Tuning a minibinder against a fungal carbonic anhydrase

The target was a carbonic anhydrase from the fungal group Pleosporineae, possibly just one domain of the enzyme. Its binding site combined a valine-rich beta strand with neighboring loops and helices, offering both backbone hydrogen bonds and nonpolar surface.

Target sequence: MSTSMDPLERLFISNAYYASKQTTKDPDTFTILSQGQTPQILWIGCADSRILETTVCHSKPGDIFVHRNIANTIHPHDDNAASVVEYAVAHLEVDKVVVCGHTKCGGAMASLTGVDLGETLNRWLQPLRAYVQNVHNARL

Starting minibinder, 65 residues long: MKYKGVLNVFSIVEKDENGEKRAKAIYQTRDGKIKEFDAILFKDGTILRIMDVKEFLKLLKEMEQ

Backbone model:
């Protein structure tokens, strides 16, 4: 009989065991860069996304290289996103870039309404807020 | 804090001649110009803008100016 555990806790333990076993069995495996499983797509999505890239696109693990952040926004001088882009372009040689947003984005709504989300989020979302103000000004 | 530009996706929901909803992706350059691109709207509300790498890199360069 298996140990009586919380199903979520068992899932995490099983995943950790699987990961350890895979690394031990074949340390040369490049799960992202295997033959025929080299990603040709860089995905830039929202952290609040309920969309699993591989599920929505009927793809397999290894097909899509992924970056996610708040409101799927790319800032100048953001080394987090920039390093993902550099790896995808220079080392993986992806063919396409997909930017993924969604209709119920909390960051976009906060930018439209001007809600104060705290210093860090306000700073992150400032370009989106400026965009919204420019659209309003253009329609005067 | 000042930002040059941003690549973002907004839902601009329109209906075409057949009543189908359409979405657009919007990118704002540093000088305030707005570029609009066709985007794919999925039933779950996901909006996708697909670009060639060269097009994407060109947009990133415009963000730095």
């Amino acid at each position: 009989m298996s140990t009586s555990m919380d199903p979520l806790e068992r899932l995490f333990i099983s995943n950790a065991y699987y990961a350890s076993k895979q690394t031990t069995k074949d340390p040369d495996t490049f799960t992202i860069l295997s033959q025929g499983q080299t990603p040709q797509i860089l995905w830039i999505g929202c952290a609040d996304s309920r969309i699993l890239e591989t599920t929505v696109c009927h793809s397999k693990p290894g097909d899509i290289f992924v970056h996610r952040n708040i409101a799927n926004t790319i800032h100048p001088h953001d080394d987090n996103a920039a390093s993902v882009v550099e790896y995808a372009v220079a080392h993986l040689e992806v063919d396409k870039v997909v930017v993924c947003g969604h209709t119920k984005c909390g960051g976009a709504m906060a930018s439209l309404t001007g809600v104060d989300l705290g210093e860090t989020l306000n700073r992150w979302l400032q370009p989106l807020r400026a965009y919204v103000q420019n659209v309003h000004n253009a329609r005067l | 804090m000042k930002y040059k530009g941003v690549l973002n996706v907004f839902s601009i929901v329109e209906k075409d001649e057949n009543g189908e909803k359409r979405a657009k992706a919007i990118y704002q350059t540093r000088d305030g110009k707005i570029k609009e691109f066709d985007a794919i709207l999925f039933k779950d509300g996901t909006i996708l803008r697909i670009m060639d790498v060269k097009e994407f890199l060109k947009l990133l360069k415009e963000m730095e100016q």

All structures and binding effects described here were predicted by computation, not measured.

In the starting model, binder residues G45, I47, R49, M51 and V53 formed a ladder of backbone hydrogen bonds along the target from T103 to D95. The binder's F56 and L57 met nonpolar residues near one end, while its F10, I26, Q28 and I34 gathered around target Y131. Each design added one mutation to the current lead, meaning the best design so far, which at first was the starting sequence.

With Y3K, the design was about level with the start by the score. Neither tyrosine nor lysine made steady contact with the target from this binder loop, which may explain why such a different side chain mattered so little. The mutation was not kept.

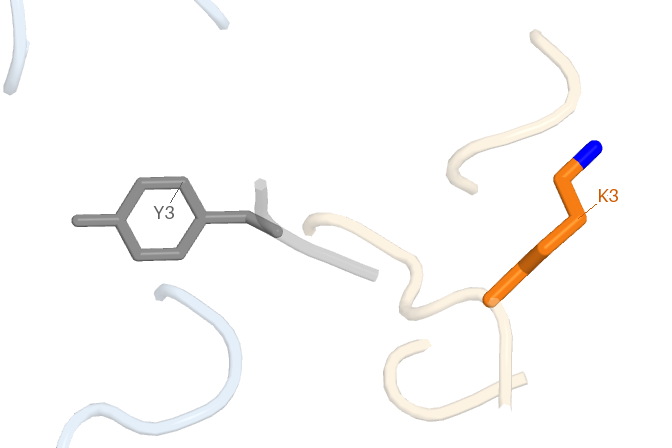
Y3K, with the old binder overlaid on the new pose and no target residue near enough to draw; close-ups show old side chains in gray, new ones in orange and target residues in blue. These views use one predicted model apiece and draw its polar contacts as dashes; some don't hold up in repeat predictions, and the text doesn't count them.

D52A, in the binder's pairing strand, gave a poorer predicted binder. Both aspartate and alanine only grazed target D95 and K96. Removing a negative charge near that lysine may have cost some attraction, though the contacts alone did not explain the drop.

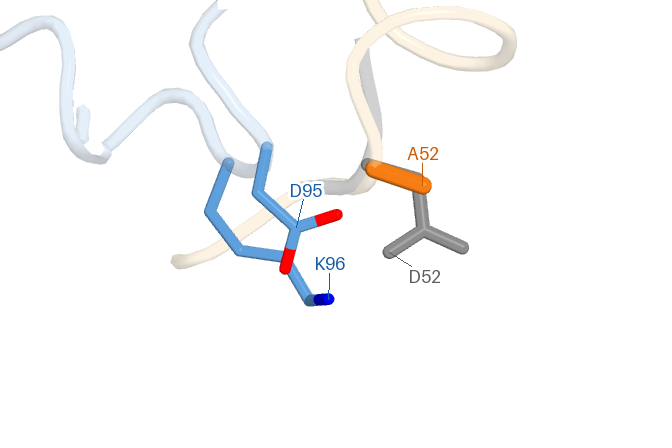
D52A beside target D95 and K96.

The L41N design was inferior by the score. Leucine, in the binder's fifth strand, had only brushed target T103, and asparagine did the same. The cause may have lain within the binder, since asparagine is more polar and generally less suited to a beta strand.

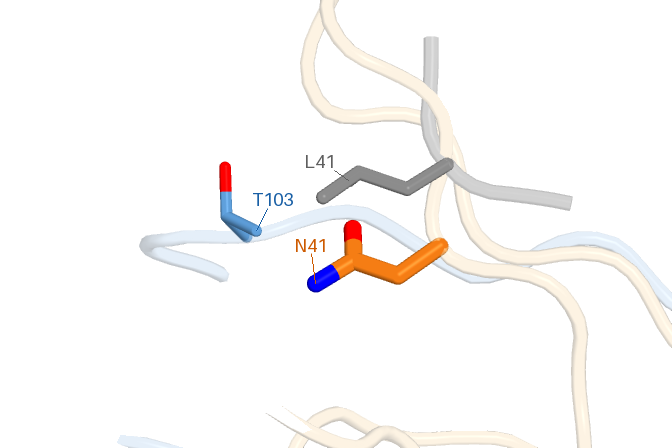
L41N near target T103.

V6W, in the binder's first strand, produced a better predicted binder and became the current lead. Valine had rested against target P127, and tryptophan kept that partner. Aromatic rings often stack well on proline, so the broad indole plausibly covered this patch more fully.

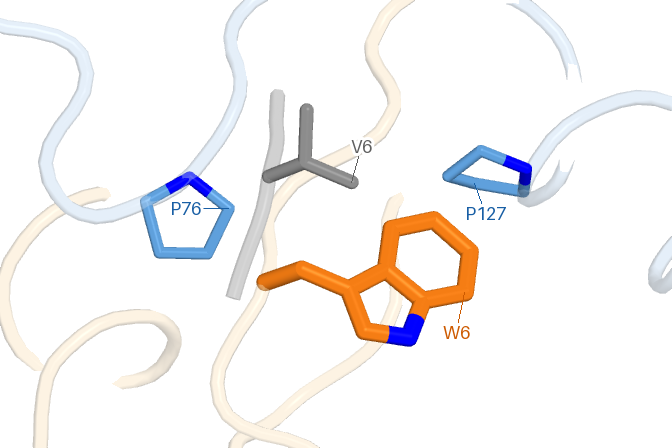
V6W with target P76 and P127, the old binder overlaid on the new pose.

Along the same strand, N8E made a poorer predicted binder than the current lead. Asparagine had lightly touched target T73, I74 and L128, whereas glutamate hydrogen-bonded to H75 and leaned on P127. Those new contacts may not have repaid the cost of placing a longer, charged side chain in the interface.

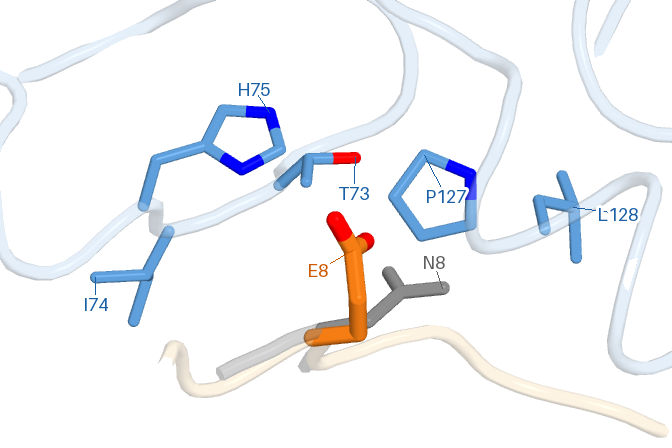
N8E among target T73, I74, H75, P127 and L128.

V53Y, at the start of the binder's helix, was far inferior by the score. Valine had nestled against target V89, V94 and D95. Tyrosine kept the backbone bond to D95 but lost V94, suggesting that the ring was too large for this corner. A new salt bridge between binder D52 and target K96 did not compensate.

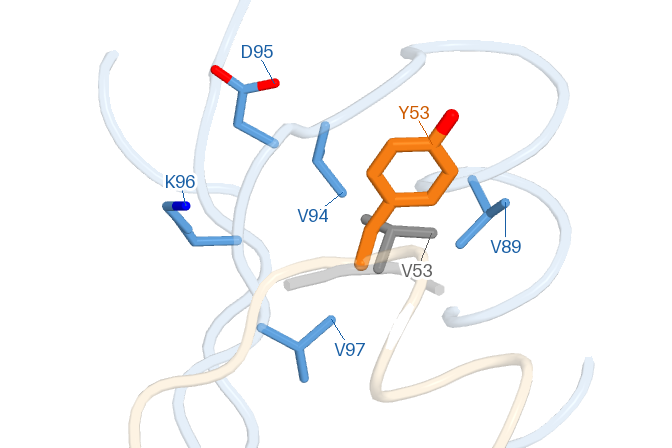
V53Y with target V89, V94, D95, K96 and V97.

R30K left the design about as good a predicted binder as before, and the current lead stood. The swap preserved a positive charge in a binder loop where neither residue steadily engaged the target.

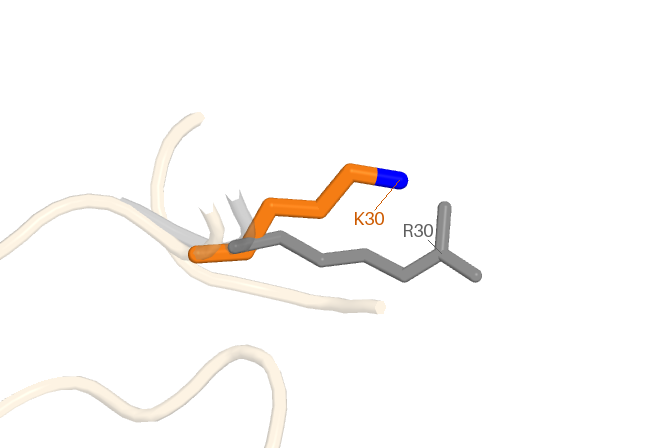
R30K, with no target residue near enough to draw.

The R49M design was superior by the score, so the current lead now carried V6W and R49M. Arginine had bonded to target V99 through the backbone, and methionine kept that bond while also settling against the valine. A flexible, uncharged side chain probably suited this nonpolar neighbor better. Elsewhere, binder V9 reached target G101, and binder S11 and K24 gained hydrogen bonds to the target's H102 backbone and Y131, respectively.

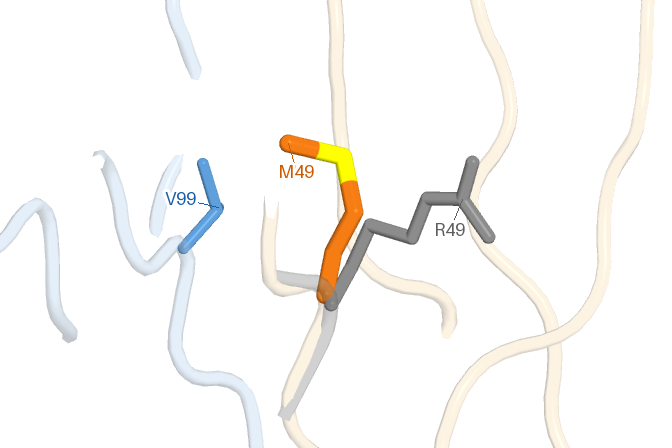
R49M beside target V99.

N8F yielded a much poorer predicted binder. In the current lead, the binder's asparagine hydrogen-bonded to target T73 and the backbone of A71. Phenylalanine lay against T73 and L128, but its ring could supply neither bond, and the bonds from binder S11 and K24 also vanished. Together with N8E, this suggested a need for a compact, neutral, polar side chain.

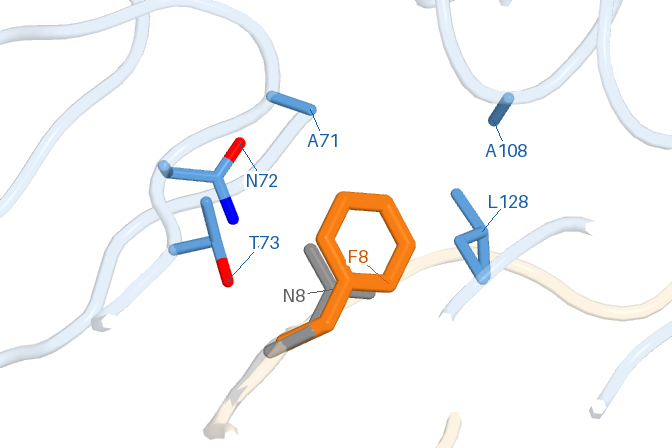
N8F among target A71, N72, T73, A108 and L128.

In the pairing strand, I47S left the design far inferior by the score. Serine preserved the backbone bond to target G101 but gave up isoleucine's contact with H102. Strand pairing alone was apparently not enough, and a small polar residue probably left too much surface uncovered.

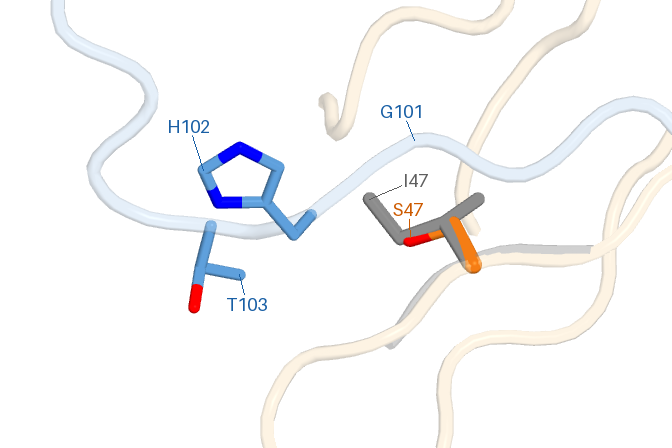
I47S with target G101, H102 and T103.

K4S, in a binder loop, resulted in a much poorer predicted binder. Lysine had only skimmed target P76 and H77, and serine still skimmed P76, so the local change hardly explained the size of the effect. Farther away, binder V9 and S11 lost hydrogen bonds to target N72 and H102, and binder F10 lost target V132, hinting that the whole segment had shifted.

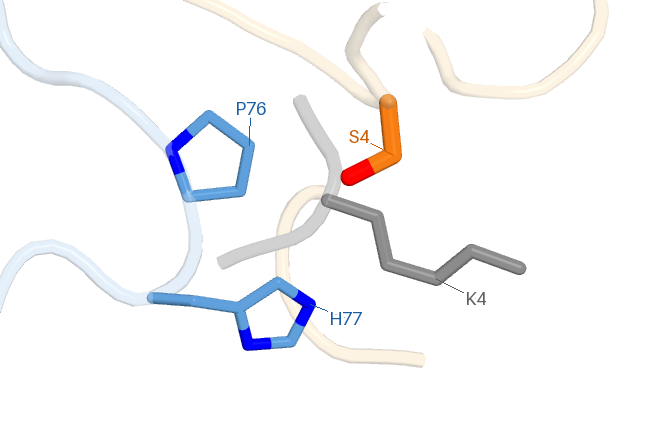
K4S near target P76 and H77.

By the score, V9L was far inferior to the current lead. From the binder's first strand, valine had fitted against target V99 and G101 and made a backbone hydrogen bond to N72. Leucine retained only V99, and binder N8 lost its bond to target A71. The longer side chain may have pushed the strand out of place.

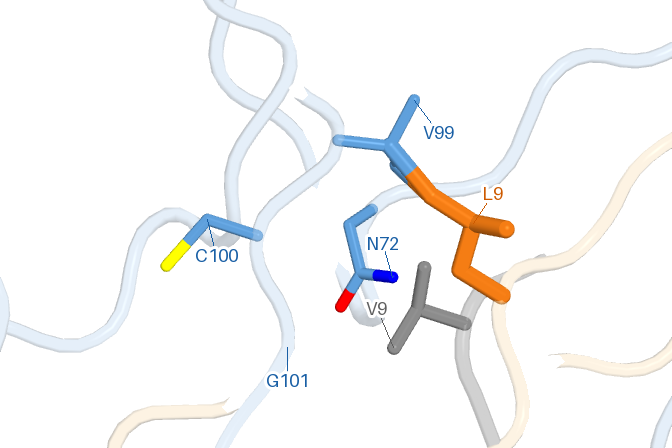
V9L with target N72, V99, C100 and G101.

The M51Q design was a much poorer predicted binder. Both residues made the same backbone bond from the pairing strand to target V97, so the direct contacts offered no explanation. Glutamine is similar in length but more polar, and may have unsettled nearby packing. Among the losses elsewhere, binder T46 parted from target I51.

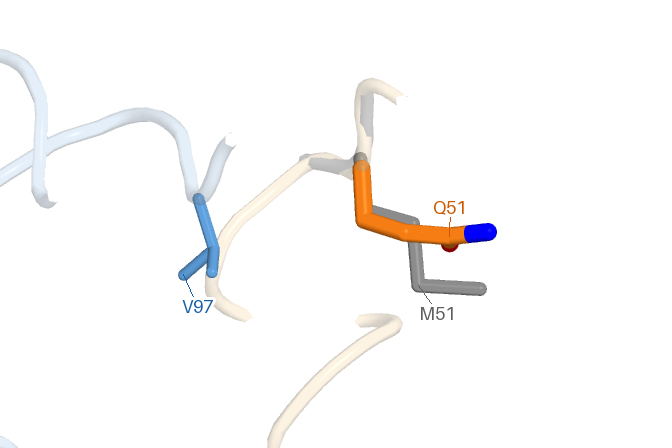
M51Q beside target V97.

I12K made little difference by the score and was not carried forward. In this binder loop, isoleucine had sat loosely by target A108, L112 and H136. Lysine made closer contact with L112 but brought its positive charge near target R139, so gain and repulsion may have cancelled.

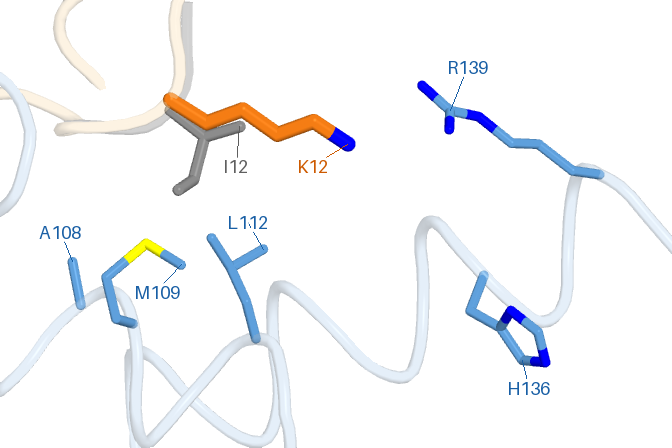
I12K among target A108, M109, L112, H136 and R139.

V9I gave a far poorer predicted binder. Like leucine, isoleucine held on to target V99 but lost G101 and the bond to N72, and binder N8 again let go of target A71. Because isoleucine shares valine's branching and adds just one carbon, the likeliest reading was a tight limit on size.

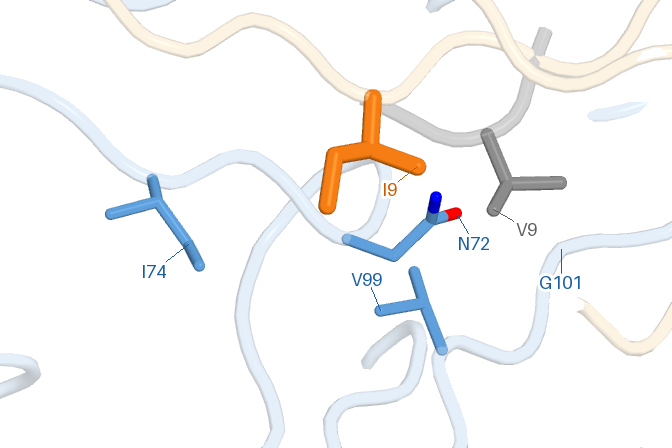
V9I with target N72, I74, V99 and G101.

With I47V, the design was inferior by the score. Valine maintained the backbone bond to target G101 and lay against both G101 and H102, so no missing partner accounted for the result. The penalty was milder than for serine, consistent with a preference for nonpolar bulk that valine partly met.

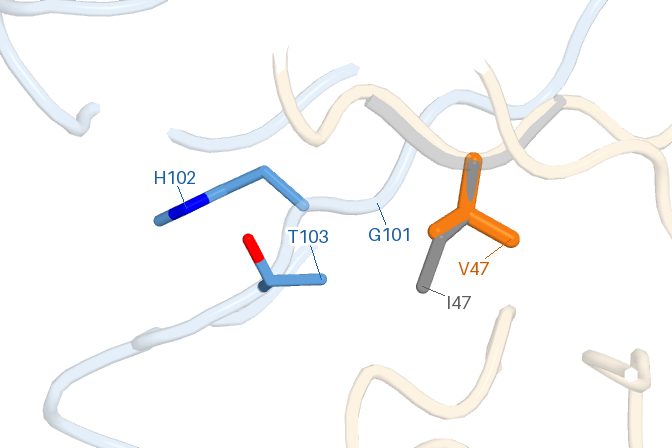
I47V with target G101, H102 and T103.

S11I, in the loop after the binder's first strand, made a much poorer predicted binder. Serine had hydrogen-bonded to the backbone of target H102, while isoleucine, which has no hydroxyl, merely brushed G101. Binder W6, L7 and N8 also lost contacts, suggesting that the bulkier residue disturbed the adjoining strand.

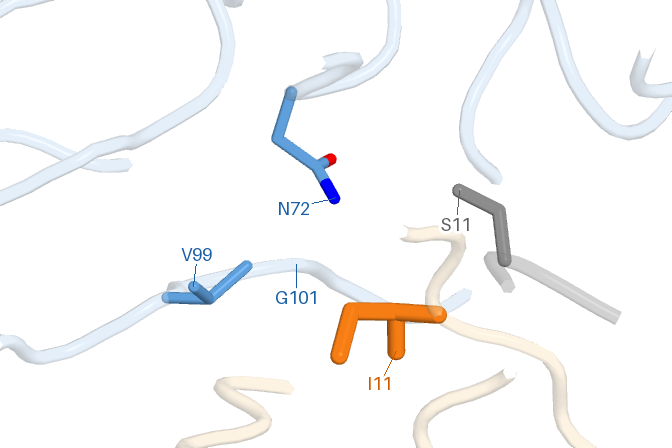
S11I with target N72, V99 and G101, the old binder overlaid on the new pose.

V53N was roughly even with the current lead by the score, and valine stayed. Asparagine kept the backbone bond to target D95 and traded valine's nonpolar contacts for a hydrogen bond to the backbone of target V94. Set beside V53Y, this implied that size mattered more than polarity here.

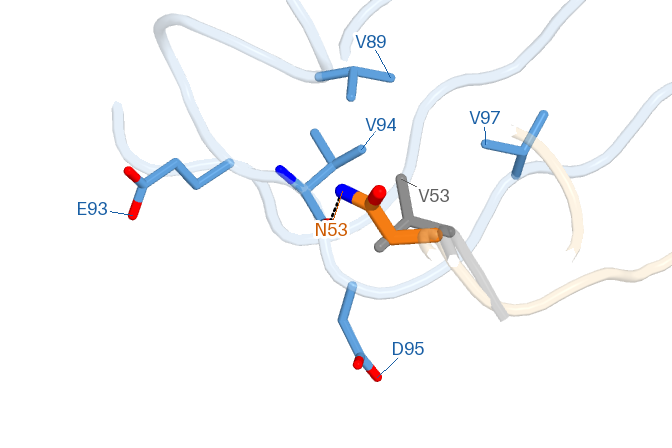
V53N among target V89, E93, V94, D95 and V97.

G5P, just before the binder's first strand, gave a better predicted binder and became the current lead. Glycine had made only glancing contact with target I74, H75 and P76. Proline sat against P76 and formed a backbone hydrogen bond to H75, while binder M63 and E64 gained contacts with target P76 and H77, respectively. Proline restricts backbone motion, so it may also have held the loop in a suitable shape.

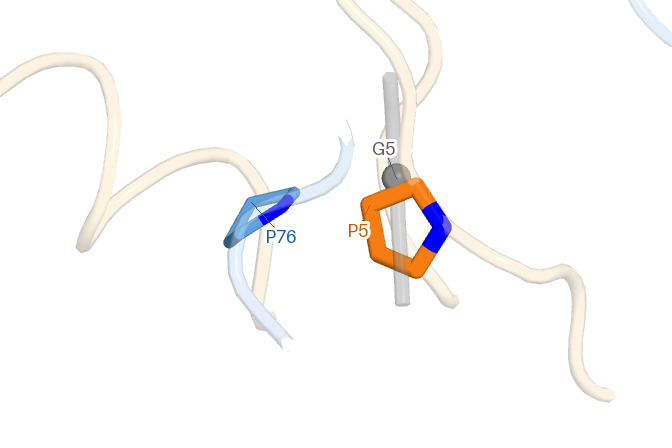
G5P beside target P76.

The best design overall combined G5P, V6W and R49M. It was a far better predicted binder than the start, and its interface was modelled with confidence.

Final sequence: MKYKPWLNVFSIVEKDENGEKRAKAIYQTRDGKIKEFDAILFKDGTILMIMDVKEFLKLLKEMEQ

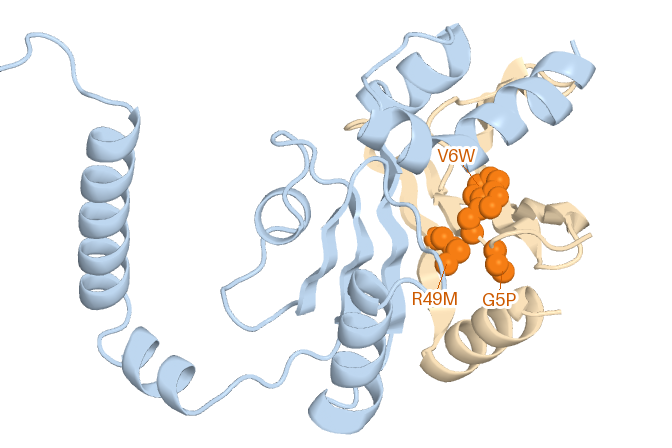
The whole final complex, with the target in pale blue, the binder in pale orange and the side chains changed by G5P, V6W and R49M as orange spheres.

For this target, the predictions favored a binder that paired its backbone with the stretch from D95 to T103 and backed that pairing with sizeable nonpolar side chains: isoleucine at binder position 47 and methionine at 49 and 51. Aspartate was preferred to alanine at 52, where it formed a salt bridge with target K96 in the final model, and position 53 suited a compact residue, whether valine or asparagine.

The binder's first strand and its flanking loops supplied a second anchor. There the predictions favored lysine at 4, proline at 5 against target P76, and tryptophan at 6 against target P127 and Y131. They also favored small hydrogen-bonding residues at 8 and 11, with nothing larger than valine at 9. The changes to avoid, by these predictions, were added bulk at binder positions 8, 9 and 11, a large ring at 53, shorter side chains at 4 and 47, and polar replacements at 41, 47 and 51.